The target is a beta/gamma crystallin from Streptomyces.

Target sequence: MDMKTKRAGFVAAAALAAAFTLAPSASAEGSWSSSISNWKGGDESRRWTDNHNDAASTTVSFSGCSFGGPSSVTLELDRVRDFLPDVSHGQRSNSCNTVSWGEIKTSGQFYFIFIGSTRLSVNSVVTRY

Starting minibinder sequence: MSFAEARARFYPLYQRLRREGIGSPEELYDAFRRFIRRAAAEQGQRFSNEEIFEFFRRFMASL

Backbone model:
Amino acid sequence: MDMKTKRAGFVAAAALAAAFTLAPSASAEGSWSSSISNWKGGDESRRWTDNHNDAASTTVSFSGCSFGGPSSVTLELDRVRDFLPDVSHGQRSNSCNTVSWGEIKTSGQFYFIFIGSTRLSVNSVVTRY
Amino acid sequence: MSFAEARARFYPLYQRLRREGIGSPEELYDAFRRFIRRAAAEQGQRFSNEEIFEFFRRFMASL
């Protein structure tokens, strides 16, 4: 029920939950910035393409956060594969700061997932890759 | 959440996607994945990426 209200969502399917808050992204190659408004657990960012051109770390920086109670939220970095399950690159706890998955040595399309039981809003989200 | 429940709950969204002309496997998978994650989280559950993908394959085969 709660999940479906915005699912119409598919418009935004790939993008909408995250896209309401992240698209169009103000990004150049290697980073993008946006905001998050009222995400629920399971909500995902937009996807981005990392071509692995340099050894830059993949990071997600939050500022201006509302976690709905907790002092941090869990983010998981995933990579999409054609006709195969997505690959998890692990979870990080973000306490309205910058979290890093280090250098990701695989090229592809990535996104992060909010894992939590409260609502998440963030005034400034910056993903670098 | 069982596959039967997942199918029953996702099917209305699938029908809406079809009416809006959205039907590529990539677009449907993206919508299905987001649905499963949200629905599972509401029940205090978390599906592995493999489980999500398998449910998606079963969903497509059931159409």
């Amino acid at each position: 029920m709660d999940m479906k209200t915005k699912r119409a969502g598919f418009v935004a399917a790939a993008a909408l939950a995250a896209a309401f808050t992240l698209a169009p992204s103000a990004s150049a190659e290697g980073s993008w910035s946006s905001s998050i408004s009222n995400w629920k657990g399971g909500d995902e960012s937009r996807r981005w393409t990392d071509n692995h051109n340099d050894a830059a770390s993949t990071t997600v920086s939050f500022s201006g956060c509302s976690f709905g109670g907790p002092s941090s939220v869990t983010l998981e970095l995933d990579r999409v594969r054609d006709f195969l399950p997505d690959v998890s690159h692990g979870q990080r706890s973000n306490s309205c700061n910058t979290v890093s998955w280090g250098e990701i040595k695989t090229s592809g399309q990535f996104y992060f997932i909010f894992i939590g039981s409260t609502r998440l809003s963030v005034n400034s989200v910056v993903t670098r890759y | 959440m069982s596959f039967a429940e997942a199918r029953a709950r996702f099917y209305p969204l699938y029908q809406r996607l079809r009416r809006e002309g959205i039907g590529s496997p990539e677009e449907l998978y993206d919508a299905f994945r987001r649905f499963i994650r949200r629905a599972a989280a509401e029940q205090g559950q978390r599906f592995s990426n493999e489980e999500i993908f398998e449910f998606f394959r079963r969903f497509m085969a059931s159409l």

All structures and binding outcomes here are computed predictions, not measurements.

Round 1. Up, down or flat: how does the binder edit A31L affect predicted binding?

Prediction: Down. Neither alanine nor leucine at this helix 2 position keeps a steady contact with the target, but the binder shifts. Its Tyr29 loses a hydrogen bond and packing with target Asp86, and its Arg34 loses a hydrogen bond to the backbone of target Glu44. The added bulk seems to act indirectly, and the edit is dropped.

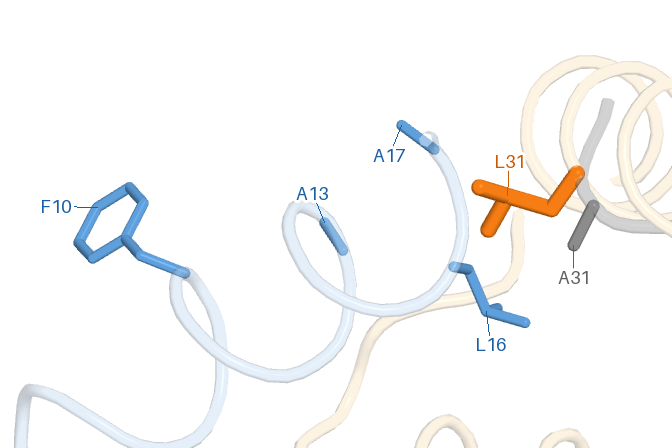
A31L near target Phe10, Ala13, Leu16 and Ala17, with the old side chain gray, the new one orange and target residues blue. In every panel, a dashed line is a polar contact in that particular model; the description keeps to bonds found in a majority of the models.

Round 2. Give a verdict on N49E: is predicted binding tighter, looser or the same?

Prediction: Much looser, and the binder has no reliable placement. On helix 3, its Asn49 hydrogen-bonds to target Asp78 and the backbone of Asp86, and rests against Asp86. Glutamate cannot donate hydrogen bonds as the amide does, and its charge probably sits poorly between two aspartates. Asn49 stays.

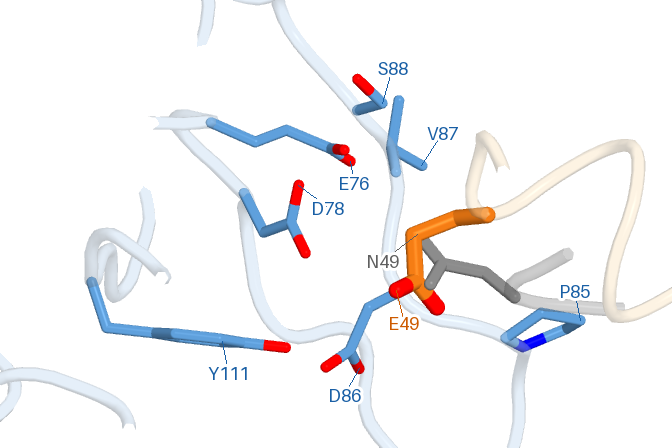
N49E near target Glu76, Asp78 and Asp86.

Round 3. Where does a variant with R46S, N49A and E50D stand in predicted binding against the best design so far?

Prediction: Far behind, with no convincing bound arrangement. The binder's loop residue Arg46 forms a salt bridge with target Glu76 and leans on Ile115, while binder Glu50 lies against target Pro85. Shortening both and removing the Asn49 amide plausibly strips away several supports, though no single edit can be blamed. None is kept.

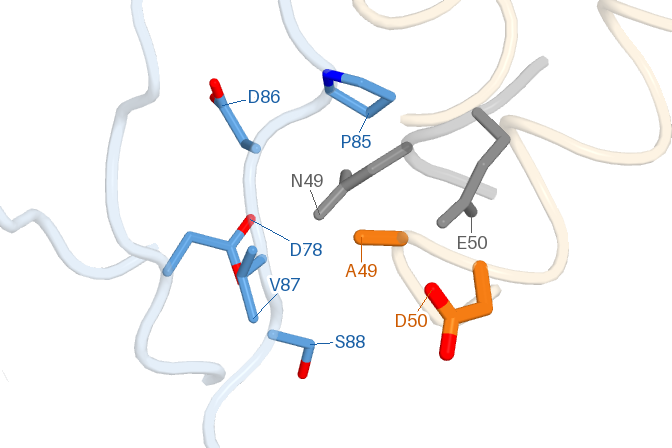
N49A and E50D near target Asp78, Pro85 and Asp86.

Round 4. Do P12Q, E20Y, E42H and F53K send predicted binding up or down, or leave it flat?

Prediction: Far down, and the binding position becomes uncertain. Of these binder residues, only Phe53 on helix 3 has steady contacts, with target Phe83, Leu84 and Pro85. A charged lysine probably suits that nonpolar patch badly, although the edits in helices 1 and 2 may contribute. The starting design stands.

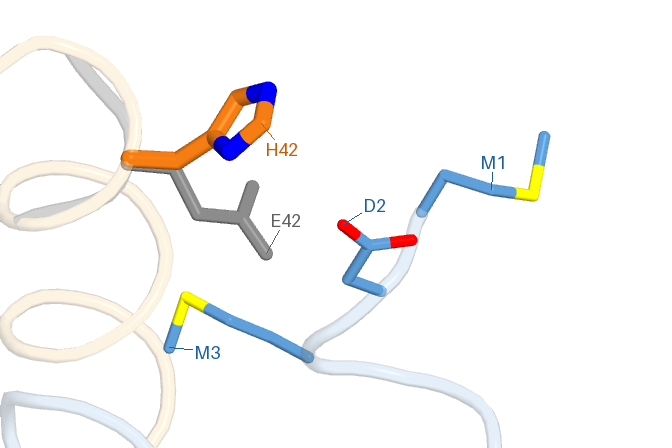
E42H near target Met1, Asp2 and Met3, with the variant laid onto the earlier design's pose.

Round 5. Tighter, looser or the same: what is predicted for Q15R, E26N, R46H and F55Y?

Prediction: Tighter. On helix 2, binder Glu26 had no steady partner, whereas Asn26 nestles against target Asp82 and Phe83 and hydrogen-bonds to the Phe83 backbone. A neutral amide may be more welcome beside an aspartate. Binder His46 still touches target Ile115, with a hydrogen bond to Glu76 replacing the salt bridge. Binder positions 15 and 55 remain out of steady contact.

The pose also shifts. Binder Asp30 escapes the like charge of target Glu44, but binder Tyr29 loses its hold on target Asp86, and binder Arg34 nears the positive target Arg47. The credit belongs to the group, and all four edits carry forward.

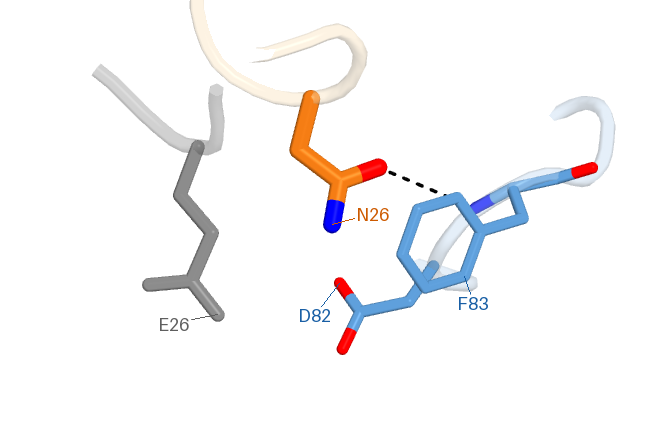
E26N beside target Asp82 and Phe83.

Round 6. Where do I22V, E27D and F47L put predicted binding relative to the best design so far?

Prediction: Ahead. These binder positions, 22 and 47 in loops and 27 on helix 2, make no lasting target contact before or after. Elsewhere, binder Arg37 picks up packing against target Ile113. The smaller side chains may let the binder settle differently, but the contacts explain little. All three edits are kept.

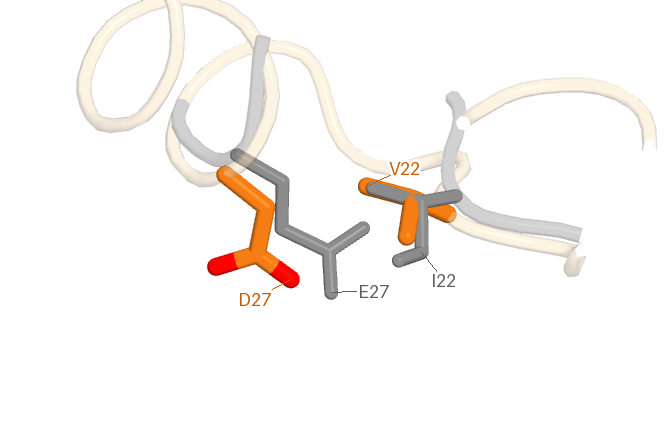
E27D and I22V, with no target residue close enough to draw.

Round 7. Up, down or flat: what does E54D do to predicted binding?

Prediction: About flat. Both acids at this helix 3 position lack a steady target partner, so shortening the side chain probably matters little. Binder His46 gains a contact with target Ile113 without clear benefit, and the edit is not adopted.

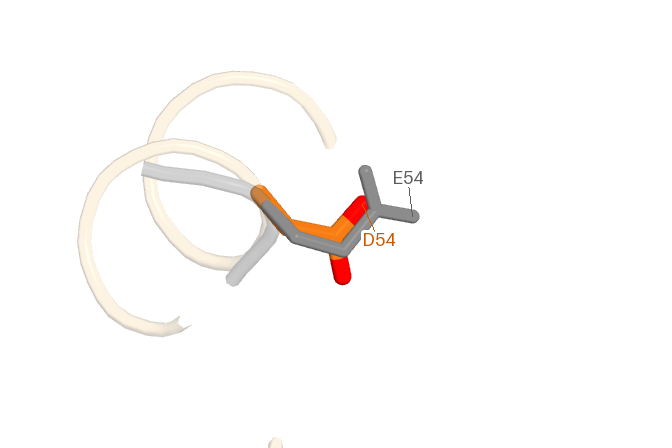
E54D, with no target residue near enough to show.

Round 8. Give a verdict on F53G: tighter, looser or the same predicted binding?

Prediction: Much looser. The binder's Phe53 ring covers target Phe83, Leu84 and Pro85, while glycine only grazes Pro85. Packing also disappears between binder Asn26 and target Asp82, and between binder Glu50 and target Pro85. This single edit suggests that the ring is a hydrophobic anchor, and glycine may loosen helix 3 as well. Phe53 stays.

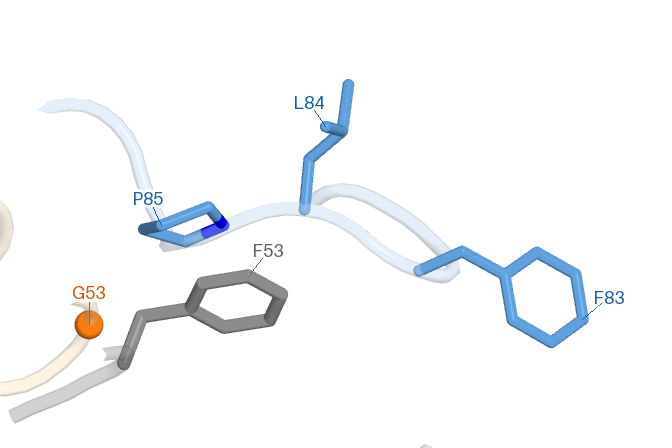
F53G beside target Phe83, Leu84 and Pro85.

Round 9. With R37P, A41L, N49S and E50K, is predicted binding ahead of, behind or level with the best design so far?

Prediction: Far behind, without a dependable pose. On helix 2, binder Arg37 pairs with target Asp78 and lies against Ile113, and binder Ala41 meets target Gly41. Proline removes the charge and may distort the helix, while leucine may crowd a close fit. The other two edits alter residues that touch target Asp78, Pro85 and Asp86. These effects cannot be separated, and all four edits are dropped.

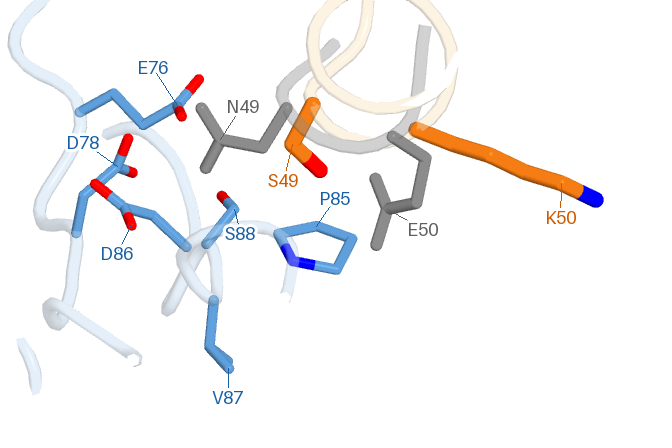
N49S and E50K near target Asp78, Pro85 and Asp86, overlaid on the earlier design's pose.

Round 10. Does Y29A move predicted binding up or down, or leave it flat?

Prediction: Up. By now binder Tyr29, on helix 2, only brushes target Leu84, Pro85 and Asp86. Alanine makes no steady contact, and binder Asn26 loses a hydrogen bond to target Asp82, so the contacts do not explain the gain. Perhaps the underused ring hinders its neighbours' fit. Ala29 carries forward.

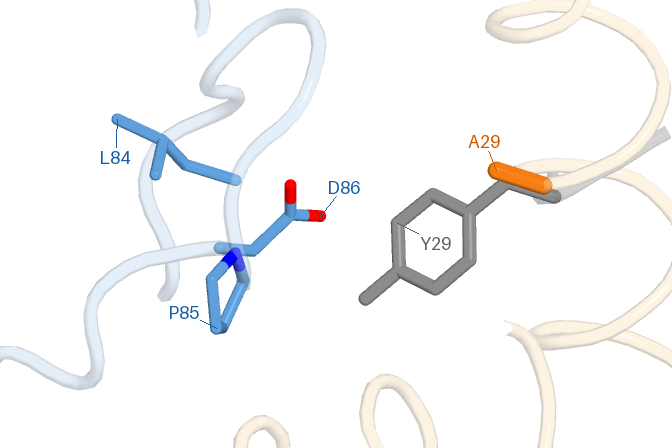
Y29A near target Leu84, Pro85 and Asp86.

Round 11. Are R37H, H46S and E50D expected to make binding tighter, looser or the same?

Prediction: Much looser, and the binder cannot be placed with confidence. All three side chains get shorter. A mostly neutral histidine is unlikely to replace binder Arg37's salt bridge to target Asp78, serine may fall short of target Glu76 and Ile115, and aspartate offers less reach toward target Pro85. Their shares are unknown, and none is kept.

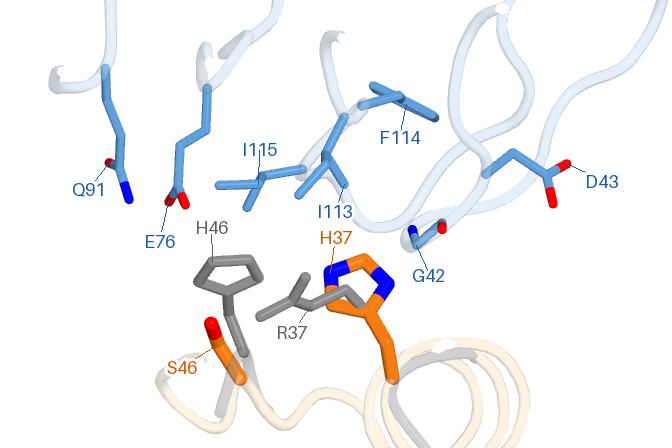
R37H and H46S near target Glu76, Ile113 and Ile115, overlaid on the earlier design's pose.

Round 12. Where does predicted binding with N26L, R34H and N49L stand against the best design so far?

Prediction: Far behind, with no trustworthy bound structure. Leucine is close to asparagine in size, but cannot make the side-chain hydrogen bonds from binder Asn26 to target Phe83, or from binder Asn49 to target Asp78 and Asp86. Histidine probably also forfeits binder Arg34's salt bridge with target Glu44. Any of these could matter, and the set is discarded.

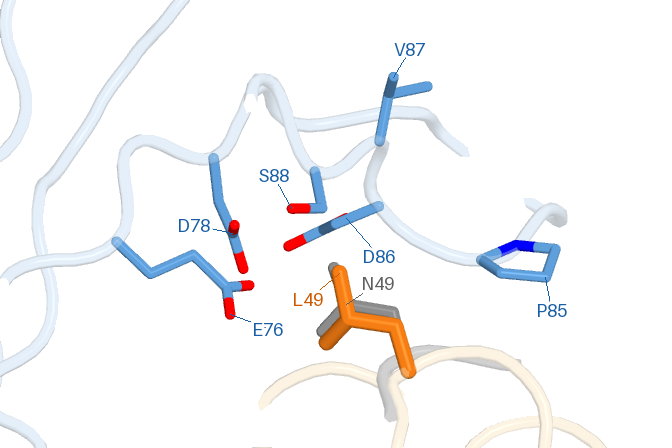
N49L near target Asp78 and Asp86, overlaid on the earlier design's pose.

Round 13. Up, down or flat: how do R33Y, N49H and F53V affect predicted binding?

Prediction: Far down, and no clear pose emerges. Binder Arg33, on helix 2, bridges target Glu44 and Asp86, and both hydrogen-bonds to and rests on Tyr111. Tyrosine lacks the charge for those bridges. Histidine changes the hydrogen-bonding geometry at binder position 49, and valine offers less surface to the patch around target Leu84. The loss may well be shared, and no edit is retained.

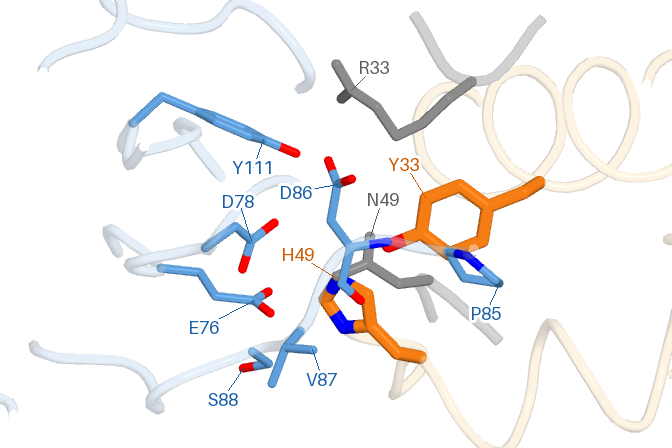
N49H and R33Y near target Asp78, Asp86 and Tyr111.

Round 14. Give a verdict on N26R: is modelled binding tighter, looser or the same?

Prediction: Looser. Binder Arg26 gains a salt bridge with target Asp82, but gives up asparagine's packing on Asp82 and Phe83 and its hydrogen bond to the Phe83 backbone. A close fit to this target loop appears to be worth more than an added charge pair. Asn26 stays.

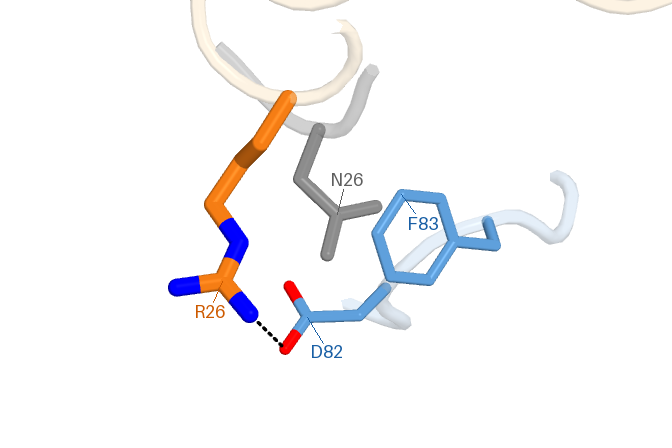
N26R beside target Asp82 and Phe83.

Round 15. Does R38W put predicted binding ahead of, behind or level with the best design so far?

Prediction: Far behind, leaving the binder's placement in doubt. On helix 2, its Arg38 forms a salt bridge with target Asp43 and lies against target Lys40 despite their like charges. Tryptophan removes that repulsion, but the lost bridge and the rigid, bulky ring probably cost more. Arg38 stays.

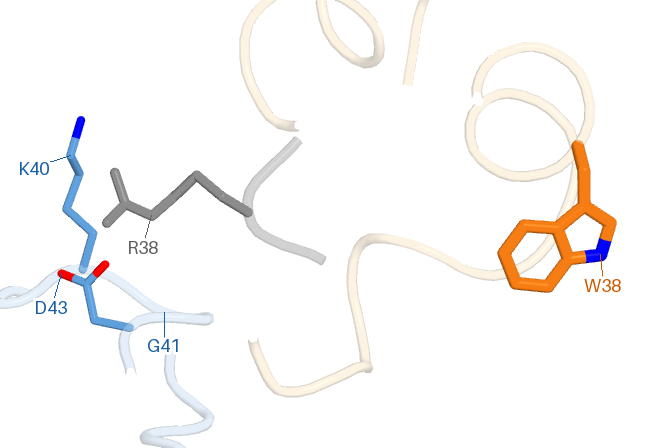
R38W near target Lys40, Gly41 and Asp43, overlaid on the earlier design's pose.

Round 16. With G23A, N26Q, R33K and Q45E, is predicted binding up, down or flat?

Prediction: Down. Binder Gln26 keeps the backbone hydrogen bond to target Phe83 but no longer packs against that residue. Binder Lys33 still bonds to target Glu44 and Tyr111, yet loses the Asp86 bridge and the Tyr111 packing, perhaps because one amine cannot span as many partners as arginine's broad tip. Binder loop positions 23 and 45 have no steady contacts either way. No edit is isolated, and all are dropped.

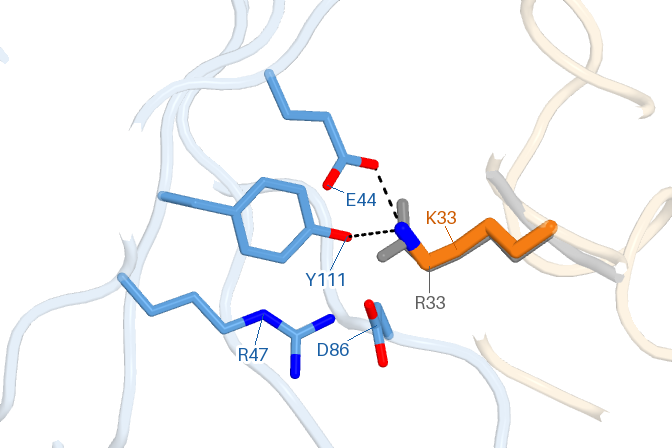
R33K among target Glu44, Arg47, Asp86 and Tyr111.

Round 17. Tighter, looser or the same: what is predicted for G23D, N26Q, D27E and H46R?

Prediction: Much looser. Binder Gln26 now only skims target Asp82 and Phe83, and the acids at binder positions 23 and 27 find no steady partner. Binder Arg46 restores the salt bridge to target Glu76 and keeps the Ile115 contact, while binder Arg37 gains bonds to target Glu44 and Tyr111. The weakened contact at binder position 26 may contribute, but the size of the loss is unexplained. The set is rejected.

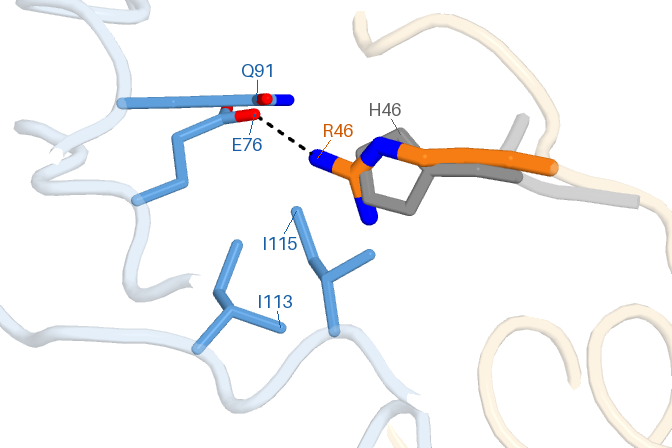
H46R near target Glu76, Ile113 and Ile115, with the old binder laid onto the new pose.

Round 18. Where do N26E, A29Y and H46S leave predicted binding relative to the best design so far?

Prediction: Far behind. The pose shifts, and binder Glu26 touches target Lys6 instead of Asp82 and Phe83, possibly repelled by the aspartate. Binder Tyr29 scarcely reaches target Pro85, and binder Ser46 lets go of target Glu76 and Ile115. The binder's unedited Arg33 also loses its bridge to target Asp86 and its packing on Tyr111. The cause cannot be narrowed to one edit, and none is kept.

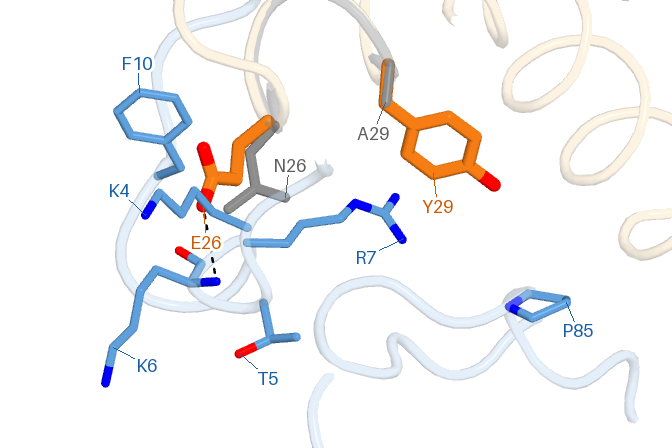
N26E and A29Y near target Lys6, Arg7 and Pro85, with the old binder laid onto the new pose.

The best design overall comes from round 10. It carries Q15R, I22V, E26N, E27D, Y29A, R46H, F47L and F55Y, has a confidently modelled interface, and is predicted to bind far better than the start.

Final sequence: MSFAEARARFYPLYRRLRREGVGSPNDLADAFRRFIRRAAAEQGQHLSNEEIFEYFRRFMASL

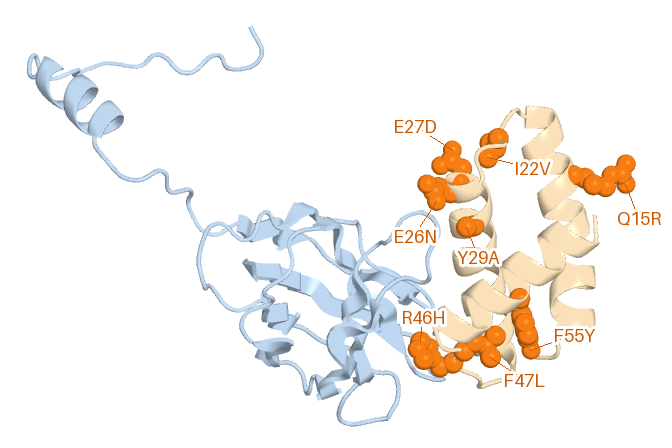
The final complex, with the target pale blue, the binder pale orange and side chains that differ from the start as orange spheres.

The predictions favor a binder that meets this largely acidic surface with arginines on helix 2: Arg33 for target Glu44, Asp86 and Tyr111, Arg34 for target Glu44, Arg37 for target Asp78 and Ile113, and Arg38 for target Asp43. Of these, only Arg38 is tested alone. They also favor short, neutral amides at binder positions 26 and 49, which hydrogen-bond to the target's loop backbone, and a large nonpolar ring at binder position 53 over target Phe83, Leu84 and Pro85.

At binder position 29, alanine is preferred to tyrosine. Binder His46, reaching target Glu76 and Ile115, and binder Glu50, against target Pro85, are reasonable to retain, though the evidence comes from combined edits. The predictions argue against an acid at binder position 49, longer side chains at 26, leucine's bulk at 31, tryptophan at 38 and removal of the ring at 53, and against trading a close fit for a new salt bridge.